Substitutions in a minibinder against a Corynebacterium durum DUF1795 domain-containing protein

Target sequence: MGGGAAVWQFPVVFSGWKIGQLDQPGAMQLTNDKGGQYTATQSAYPSPPAPGDRAATQEQTDKWIQDIQSKTTGLQHKTADSTEITASGQPVQMMRTDAEYVGADGQNYRAVVWIRAFTQGTKPGFVSLTYATPTSSFSEEELKGMLEQTKLMNIESSQLNM

Starting minibinder, 93 residues: ESEVARADRLFEEAVRLLEELTGDPVARKLYRVLRRLFRRFRRARRETGDDDSPEVARLAEDVRNLAFNIFFYADQQGILKTAAQRRAYRRLQ

Backbone model:
């Protein structure tokens, strides 16, 4: 288990949602007919990562925010540590960012992303999980149900905390 | 067993499992995605000529991860029945 890259267990069915676009390796997505997206990604670091998991996680979180800001207007965001994601029943420390913004279509959106980098081991990389919908259809209860079926794999106990 | 041999074997196991889900639109979509990913993996092996390259290794891991999520789906649907299928799923975990 511990020699593999961190990857997602991800639900391919959820009530009211369907498999979305899966064009890129390392990404799995559900979409609904209201413009909602639930996306899990897993990526390798092709160059040495920043020292330590927290610094690398912060770097990837900053890049996510910068990317959203470049494509939207009115971005408001808040980042905090989270233990909502588990691996083998144990909480994995992640950075959670809550964001609200106006998309290119002029609609208000609300998004939550969890990001964690793993800088140790033989396959360094990072993972992300995003739930994004128009604000009017954002549902905490729906997200909680999705999270119950979403877990990280290949995480050693030494990797749980940043 | 090498990462590429494992990806080949897991692809075949996942395809066999998906074929048991006759008439299931989710299984049909998973099959298309799995086949597309596997073709990219095969193409990368041919074009690089190097099964240890980062691109081939990443695609092999992606095939393994998608195969795992197909088995997870089958387990949730109650169709993961044989001892061989359960062993394959445990090895992925």
């Amino acid at each position: 288990m511990g020699g593999g890259a961190a990857v997602w267990q991800f639900p391919v069915v959820f009530s009211g949602w369907k498999i979305g676009q899966l064009d890129q390796p390392g990404a799995m997505q559900l979409t609904n007919d209201k413009g909602g997206q639930y996306t899990a990604t897993q990526s390798a670091y092709p160059s040495p990562p920043a020292p330590g998991d927290r610094a690398a996680t912060q770097e990837q979180t900053d890049k996510w925010i910068q990317d959203i800001q470049s494509k939207t207007t009115g971005l408001q965001h808040k980042t905090a540590d989270s233990t909502e994601i588990t691996a083998s029943g144990q909480p994995v420390q992640m950075m959670r960012t809550d964001a609200e913004y106006v998309g290119a279509d002029g609609q208000n959106y609300r998004a939550v992303v969890w990001i964690r980098a793993f800088t140790q081991g033989t396959k360094p990389g990072f993972v992300s999980l995003t739930y994004a919908t128009p604000t009017s259809s954002f549902s905490e209860e729906e997200l909680k149900g999705m999270l119950e079926q979403t877990k990280l794999m290949n995480i050693e106990s030494s990797q749980l905390n940043m | 067993e090498s990462e590429v041999a494992r990806a080949d074997r897991l692809f075949e196991e996942a395809v066999r499992l998906l074929e048991e889900l006759t008439g299931d639109p989710v299984a049909r979509k998973l099959y298309r995605v799995l086949r597309r990913l596997f073709r990219r993996f095969r193409r990368a092996r041919r074009e690089t000529g190097d099964d240890d390259s980062p691109e081939v290794a990443r695609l092999a891991e992606d095939v393994r991860n998608l195969a795992f999520n197909i088995f997870f789906y089958a387990d949730q649907q109650g169709i993961l029945k044989t001892a061989a299928q359960r062993r394959a799923y445990r090895r992925l975990q």

The site combined target strands and loops. Binder helix 2 lay against target V12, V13, I19, L22 and P25. Helix 3 ran along target V7 to V13, where binder N65 and N69 hydrogen-bonded to the backbone and binder F68, F72 and Y73 supplied aromatic contacts. All structures and binding outcomes were computed rather than measured. Below, residues belong to the binder unless identified as the target's.

Trial 1. Once V26->I and F72->N were introduced, predicted binding became far weaker. I26 kept the contact with target V13, but N72 only grazed target Q9, whereas the phenyl ring had covered target Q9 and F10. Hydrogen bonds from N69 and Q76 also disappeared. Removal of the ring was the likelier cause.

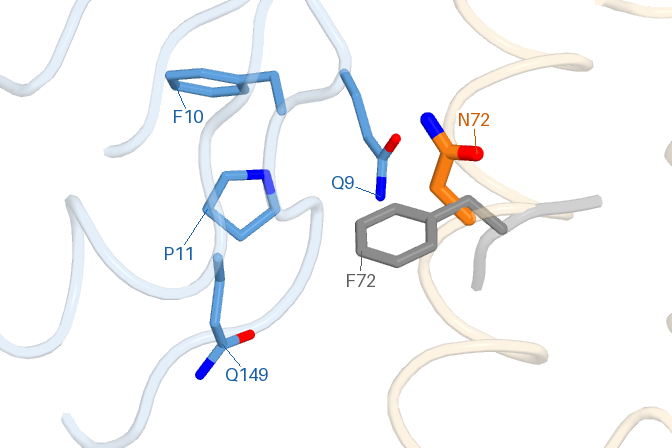
F72->N with target Q9, F10, P11 and Q149 (old side chain gray, new orange, target blue). Dashes in these pictures mark polar contacts in a single prediction; a bond that most other predictions lack is treated as absent in the text.

Trial 2. Swapped into the parent sequence, still the starting design, K29->Y and F72->Q impaired predicted binding. The binder adopted a different pose: position 29 moved from target I19 to target G26, A27 and M28, and position 72 from target Q9 and F10 to target V13. This rearrangement obscured each substitution's role.

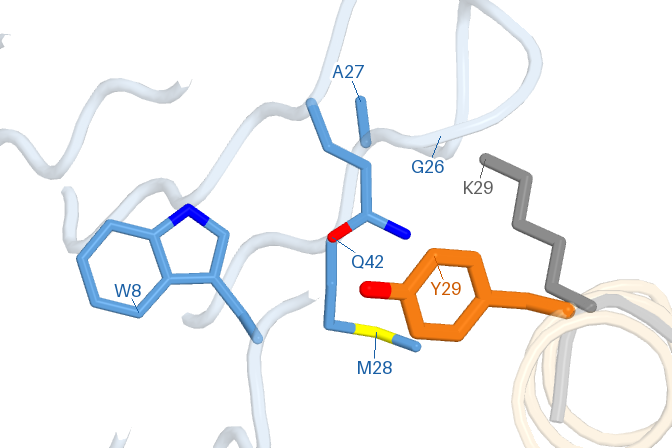
K29->Y with target G26, A27 and M28, the old binder overlaid on the new pose.

Trial 3. The S53->A, L66->F variant probably bound less strongly in the prediction. Loop position 53 made no steady target contact in either form, while F66 in helix 3 newly reached target L22 and M28. These added contacts did not explain the apparent decline.

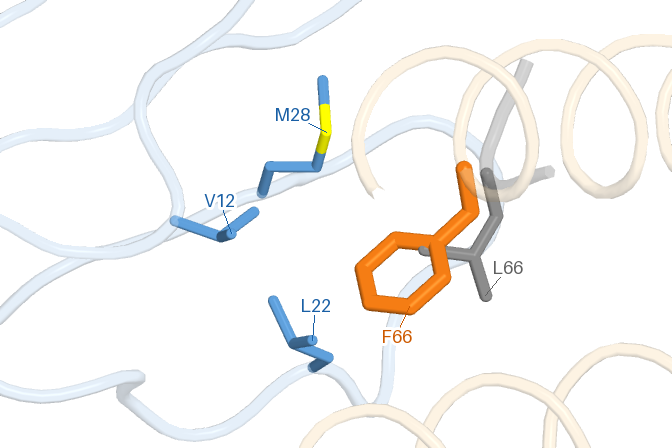
L66->F with target V12, L22 and M28.

Trial 4. For E61->L with F72->Y, the prediction was better binding. L61 exchanged a salt bridge to target K123 for nonpolar contact with target V7. Y72 retained the ring contacts with target Q9 and F10 and added hydrogen bonds to target Q9 and the target Q149 backbone, plausibly through its hydroxyl. Either substitution could have helped, and both entered the parent sequence.

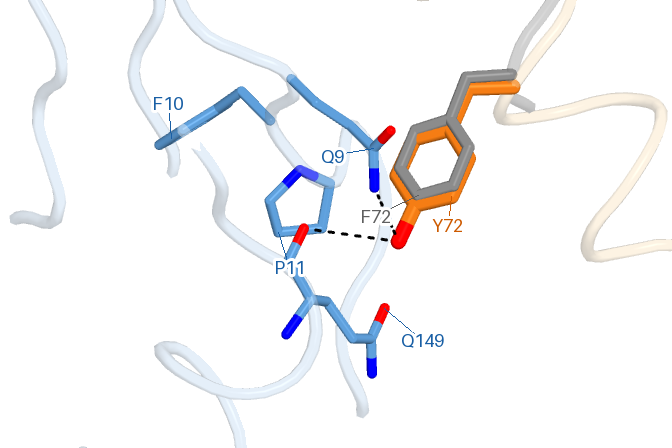
F72->Y with target Q9, F10 and Q149.

Trial 5. Relative to the parent sequence, L37->M with Q76->W was predicted to bind far worse. L37 had rested against target P25, and Q76 had brushed target Q149. The variant could not be placed reliably, so its contacts offered no explanation.

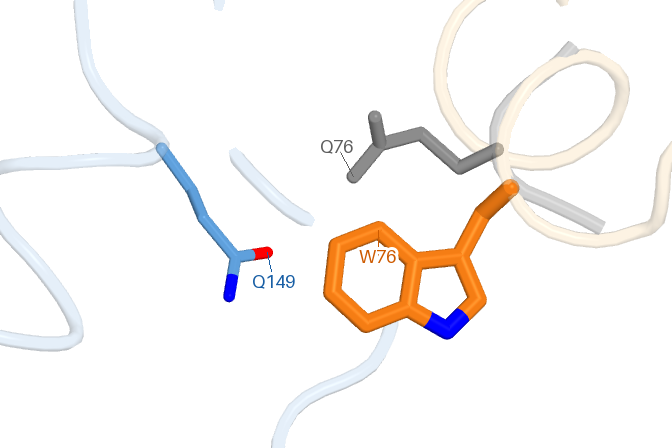
Q76->W with target Q149.

Trial 6. Compared with the parent sequence, V26->I and R64->Q strengthened the modelled association. I26 touched target V13 as valine had. Q64 hydrogen-bonded to the backbone of target G2, whereas arginine had lacked a steady partner. This link to the target's N-terminus may have helped, although its effect was not isolated. Both substitutions were carried forward.

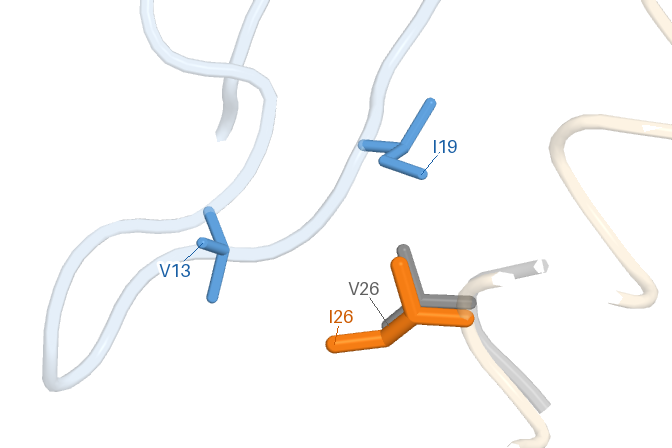
V26->I with target V13 and I19.

Trial 7. With L37->R and Y72->N introduced, predicted binding became far weaker. Position 37, by then without a steady contact, gained a hydrogen bond to the backbone of target A27. N72 bonded to target Q9 but lost tyrosine's contacts with target F10 and Q149. As in trial 1, a small amide seemed a poor replacement for the ring.

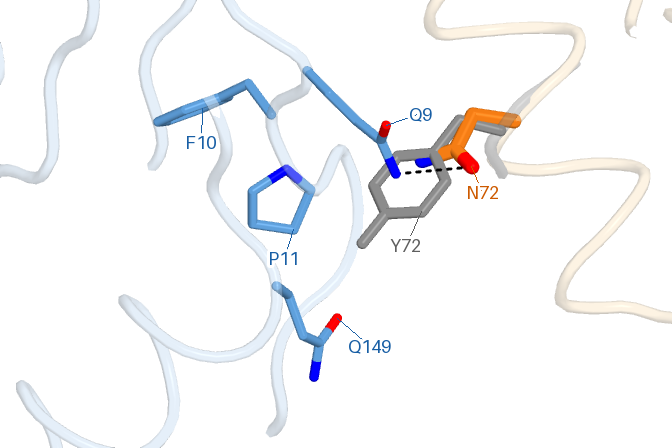
Y72->N with target Q9, F10 and Q149.

Trial 8. Placed in the parent sequence, D62->H and L92->N impaired computed binding. H62 preserved aspartate's contact with target P25 and its bond to the target G26 backbone. In helix 4, N92 still grazed target M153 but no longer target M1. Lost contacts at I26 and R58 may have mattered more than these modest local changes.

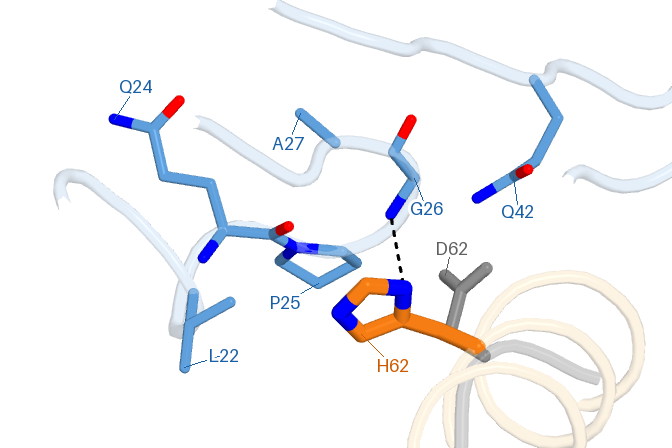
D62->H with target P25 and G26.

Trial 9. The K29->Y, N65->Q variant was expected to bind far less strongly. Y29 kept target I19 and added target L22. Q65 still bonded to target Q42 but lost target V7 and the backbone hydrogen bond to target W8. The pose shifted, suggesting that the longer amide might not fit against this strand.

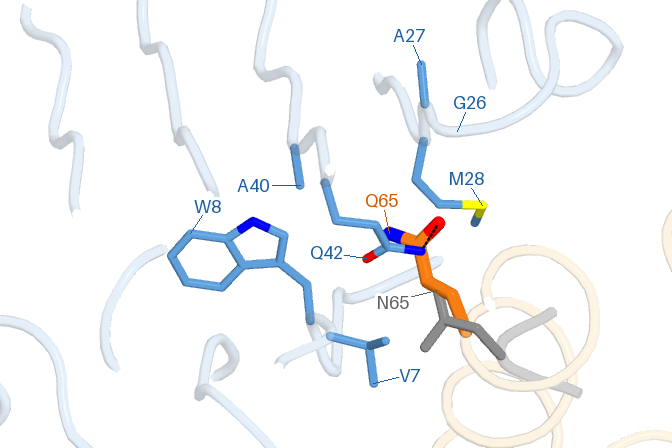
N65->Q with target V7, W8, M28 and Q42.

Trial 10. For Y73->F with Q77->F, the prediction was far worse binding. F73 stayed against target V12 and V13, while F77 lost glutamine's light touch on target V13. Nearby, Y72 lost target F10 and its bond to the target Q149 backbone, so the damage may have been indirect.

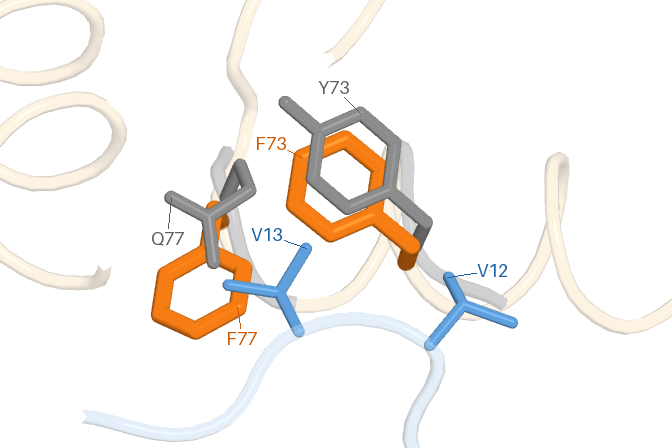
Y73->F and Q77->F with target V12 and V13.

Trial 11. Relative to the parent sequence, L61->H with D62->N bound far worse in the model. Leucine had contacted target G2, A5 and V7, of which the more polar histidine kept only the last. N62 remained on target P25 without the backbone bond to target G26. Both losses plausibly contributed.

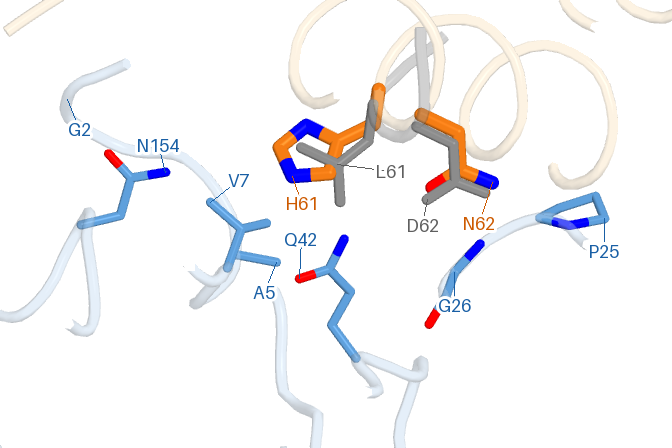
L61->H and D62->N with target G2, A5, V7, P25 and G26.

Trial 12. Against the parent sequence, K29->L and N69->S left the predicted association about the same. L29 contacted target I19 as lysine had. The shorter S69 kept the backbone bond to target F10, lost that to target W8 and touched target M28. New bonds from E3 and Q64 may have offset the losses. Neither substitution was retained.

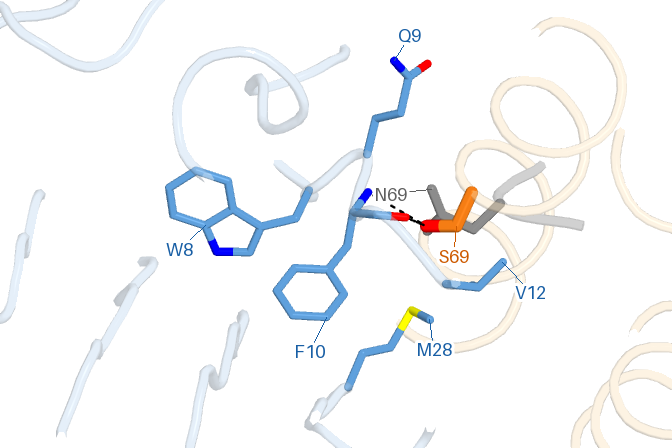
N69->S with target W8, F10 and M28.

Trial 13. Once Q64->R and N65->D were introduced, modelled binding became far weaker. In a shifted pose, R64 bonded to the target backbone at A5 instead of G2. D65 kept target V7 and Q42 but lost the backbone bond to target W8, perhaps because a carboxylate cannot donate a hydrogen bond as asparagine can.

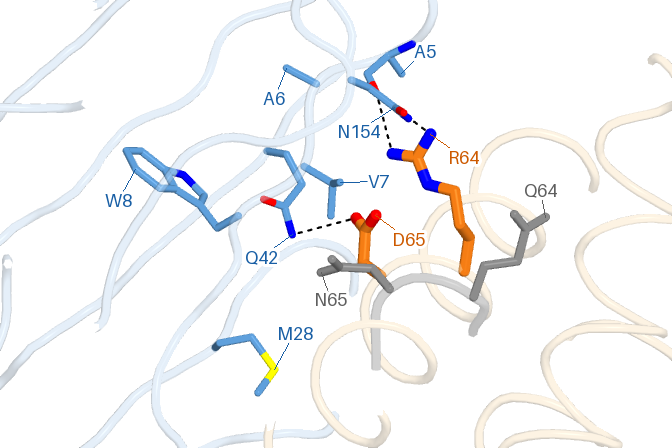
Q64->R and N65->D with target A5, V7, W8 and Q42.

Trial 14. Swapped into the parent sequence, R36->H and Y73->W reduced predicted binding. H36 still touched target D23 but lacked arginine's salt bridge. W73 met target V12 and V13 as tyrosine had. The lost charge pair was the clearer explanation, though a cost from the larger ring remained possible.

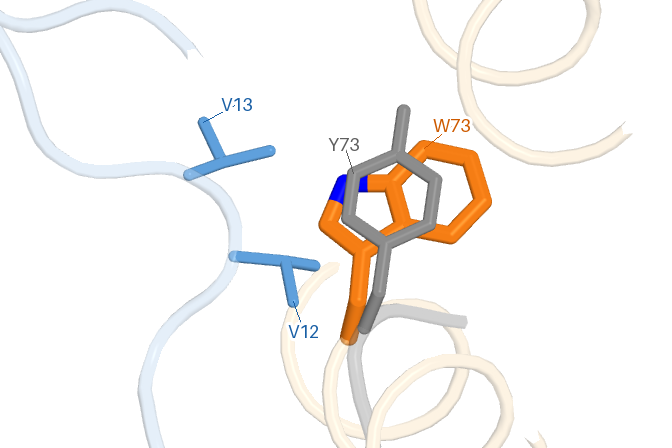
Y73->W with target V12 and V13.

Trial 15. The L30->I, F68->H variant was predicted to bind far less strongly. I30 preserved contacts with target V12 and I19. H68 gained a hydrogen bond to target Q9 but lost target M1 and M153, whose nonpolar side chains presumably suited phenylalanine better.

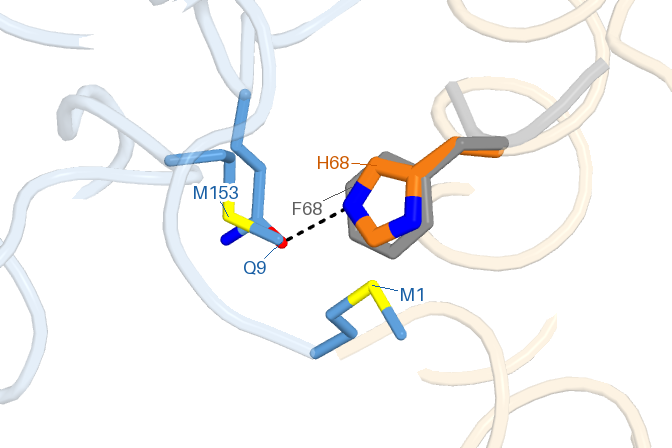
F68->H with target M1, Q9 and M153.

Trial 16. For L59->K with Y89->M, computed binding was far worse. K59 gave up leucine's contact with target P25, and R40 also left that proline. M89 merely grazed target Q9, where tyrosine had made no steady contact. Reduced nonpolar cover of the proline was a plausible cause.

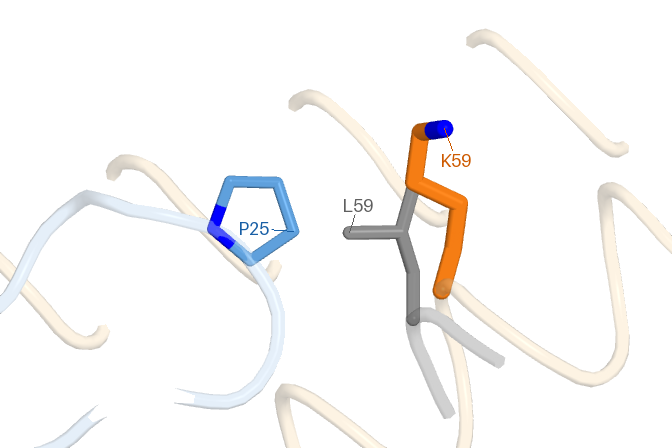
L59->K with target P25.

Trial 17. Relative to the parent sequence, E3->D with R36->L was predicted to bind worse. D3 preserved the salt bridge to target K123, whereas L36 lost the one to target D23 and scarcely reached that residue. Together with trial 14, this suggested that positive charge was useful at position 36.

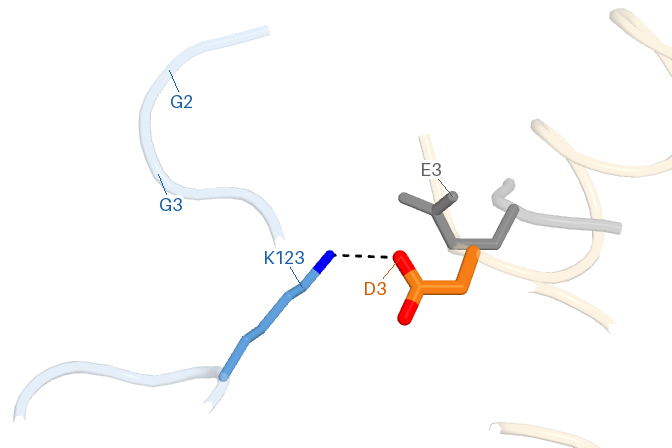
E3->D with target G2, G3 and K123.

The best design carried V26->I, E61->L, R64->Q and F72->Y. It had a confidently modelled interface and was predicted to bind far better than the starting design.

Final sequence: ESEVARADRLFEEAVRLLEELTGDPIARKLYRVLRRLFRRFRRARRETGDDDSPEVARLALDVQNLAFNIFYYADQQGILKTAAQRRAYRRLQ

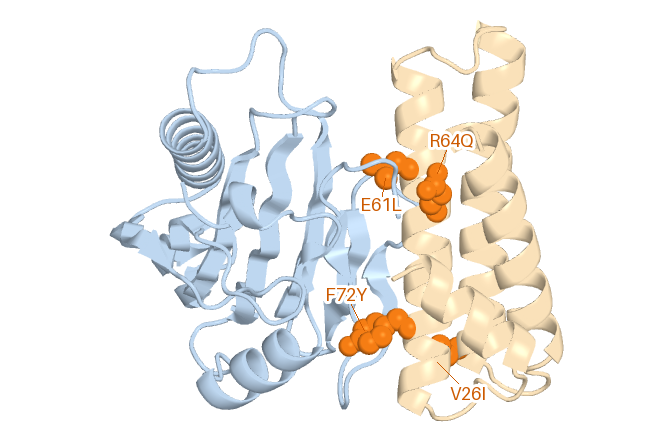
The final complex, with the target pale blue, the binder pale orange and the substituted side chains as orange spheres.

The predictions favored an interface centered on helix 3, although pairing of substitutions left each positional preference an inference. They favored nonpolar L61 against target V7, L59 against target P25 and F68 against target M1 and M153. Position 72 appeared to need an aromatic ring over target Q9 and F10, with tyrosine also bonding to target Q149. D62, Q64 and N65 supplied hydrogen bonds to the target backbone at G26, G2 and W8, respectively. Alongside these, I26, L30 and Y73 covered the hydrophobic patch of target V12, V13 and I19, and positively charged R36 paired with target D23.

Leucine at 29 and serine at 69 were tolerated together. The predictions disfavored variants with amides at 72, histidine at 61 or 68, lysine at 59, a longer or acidic side chain at 65, or no salt bridge at 36.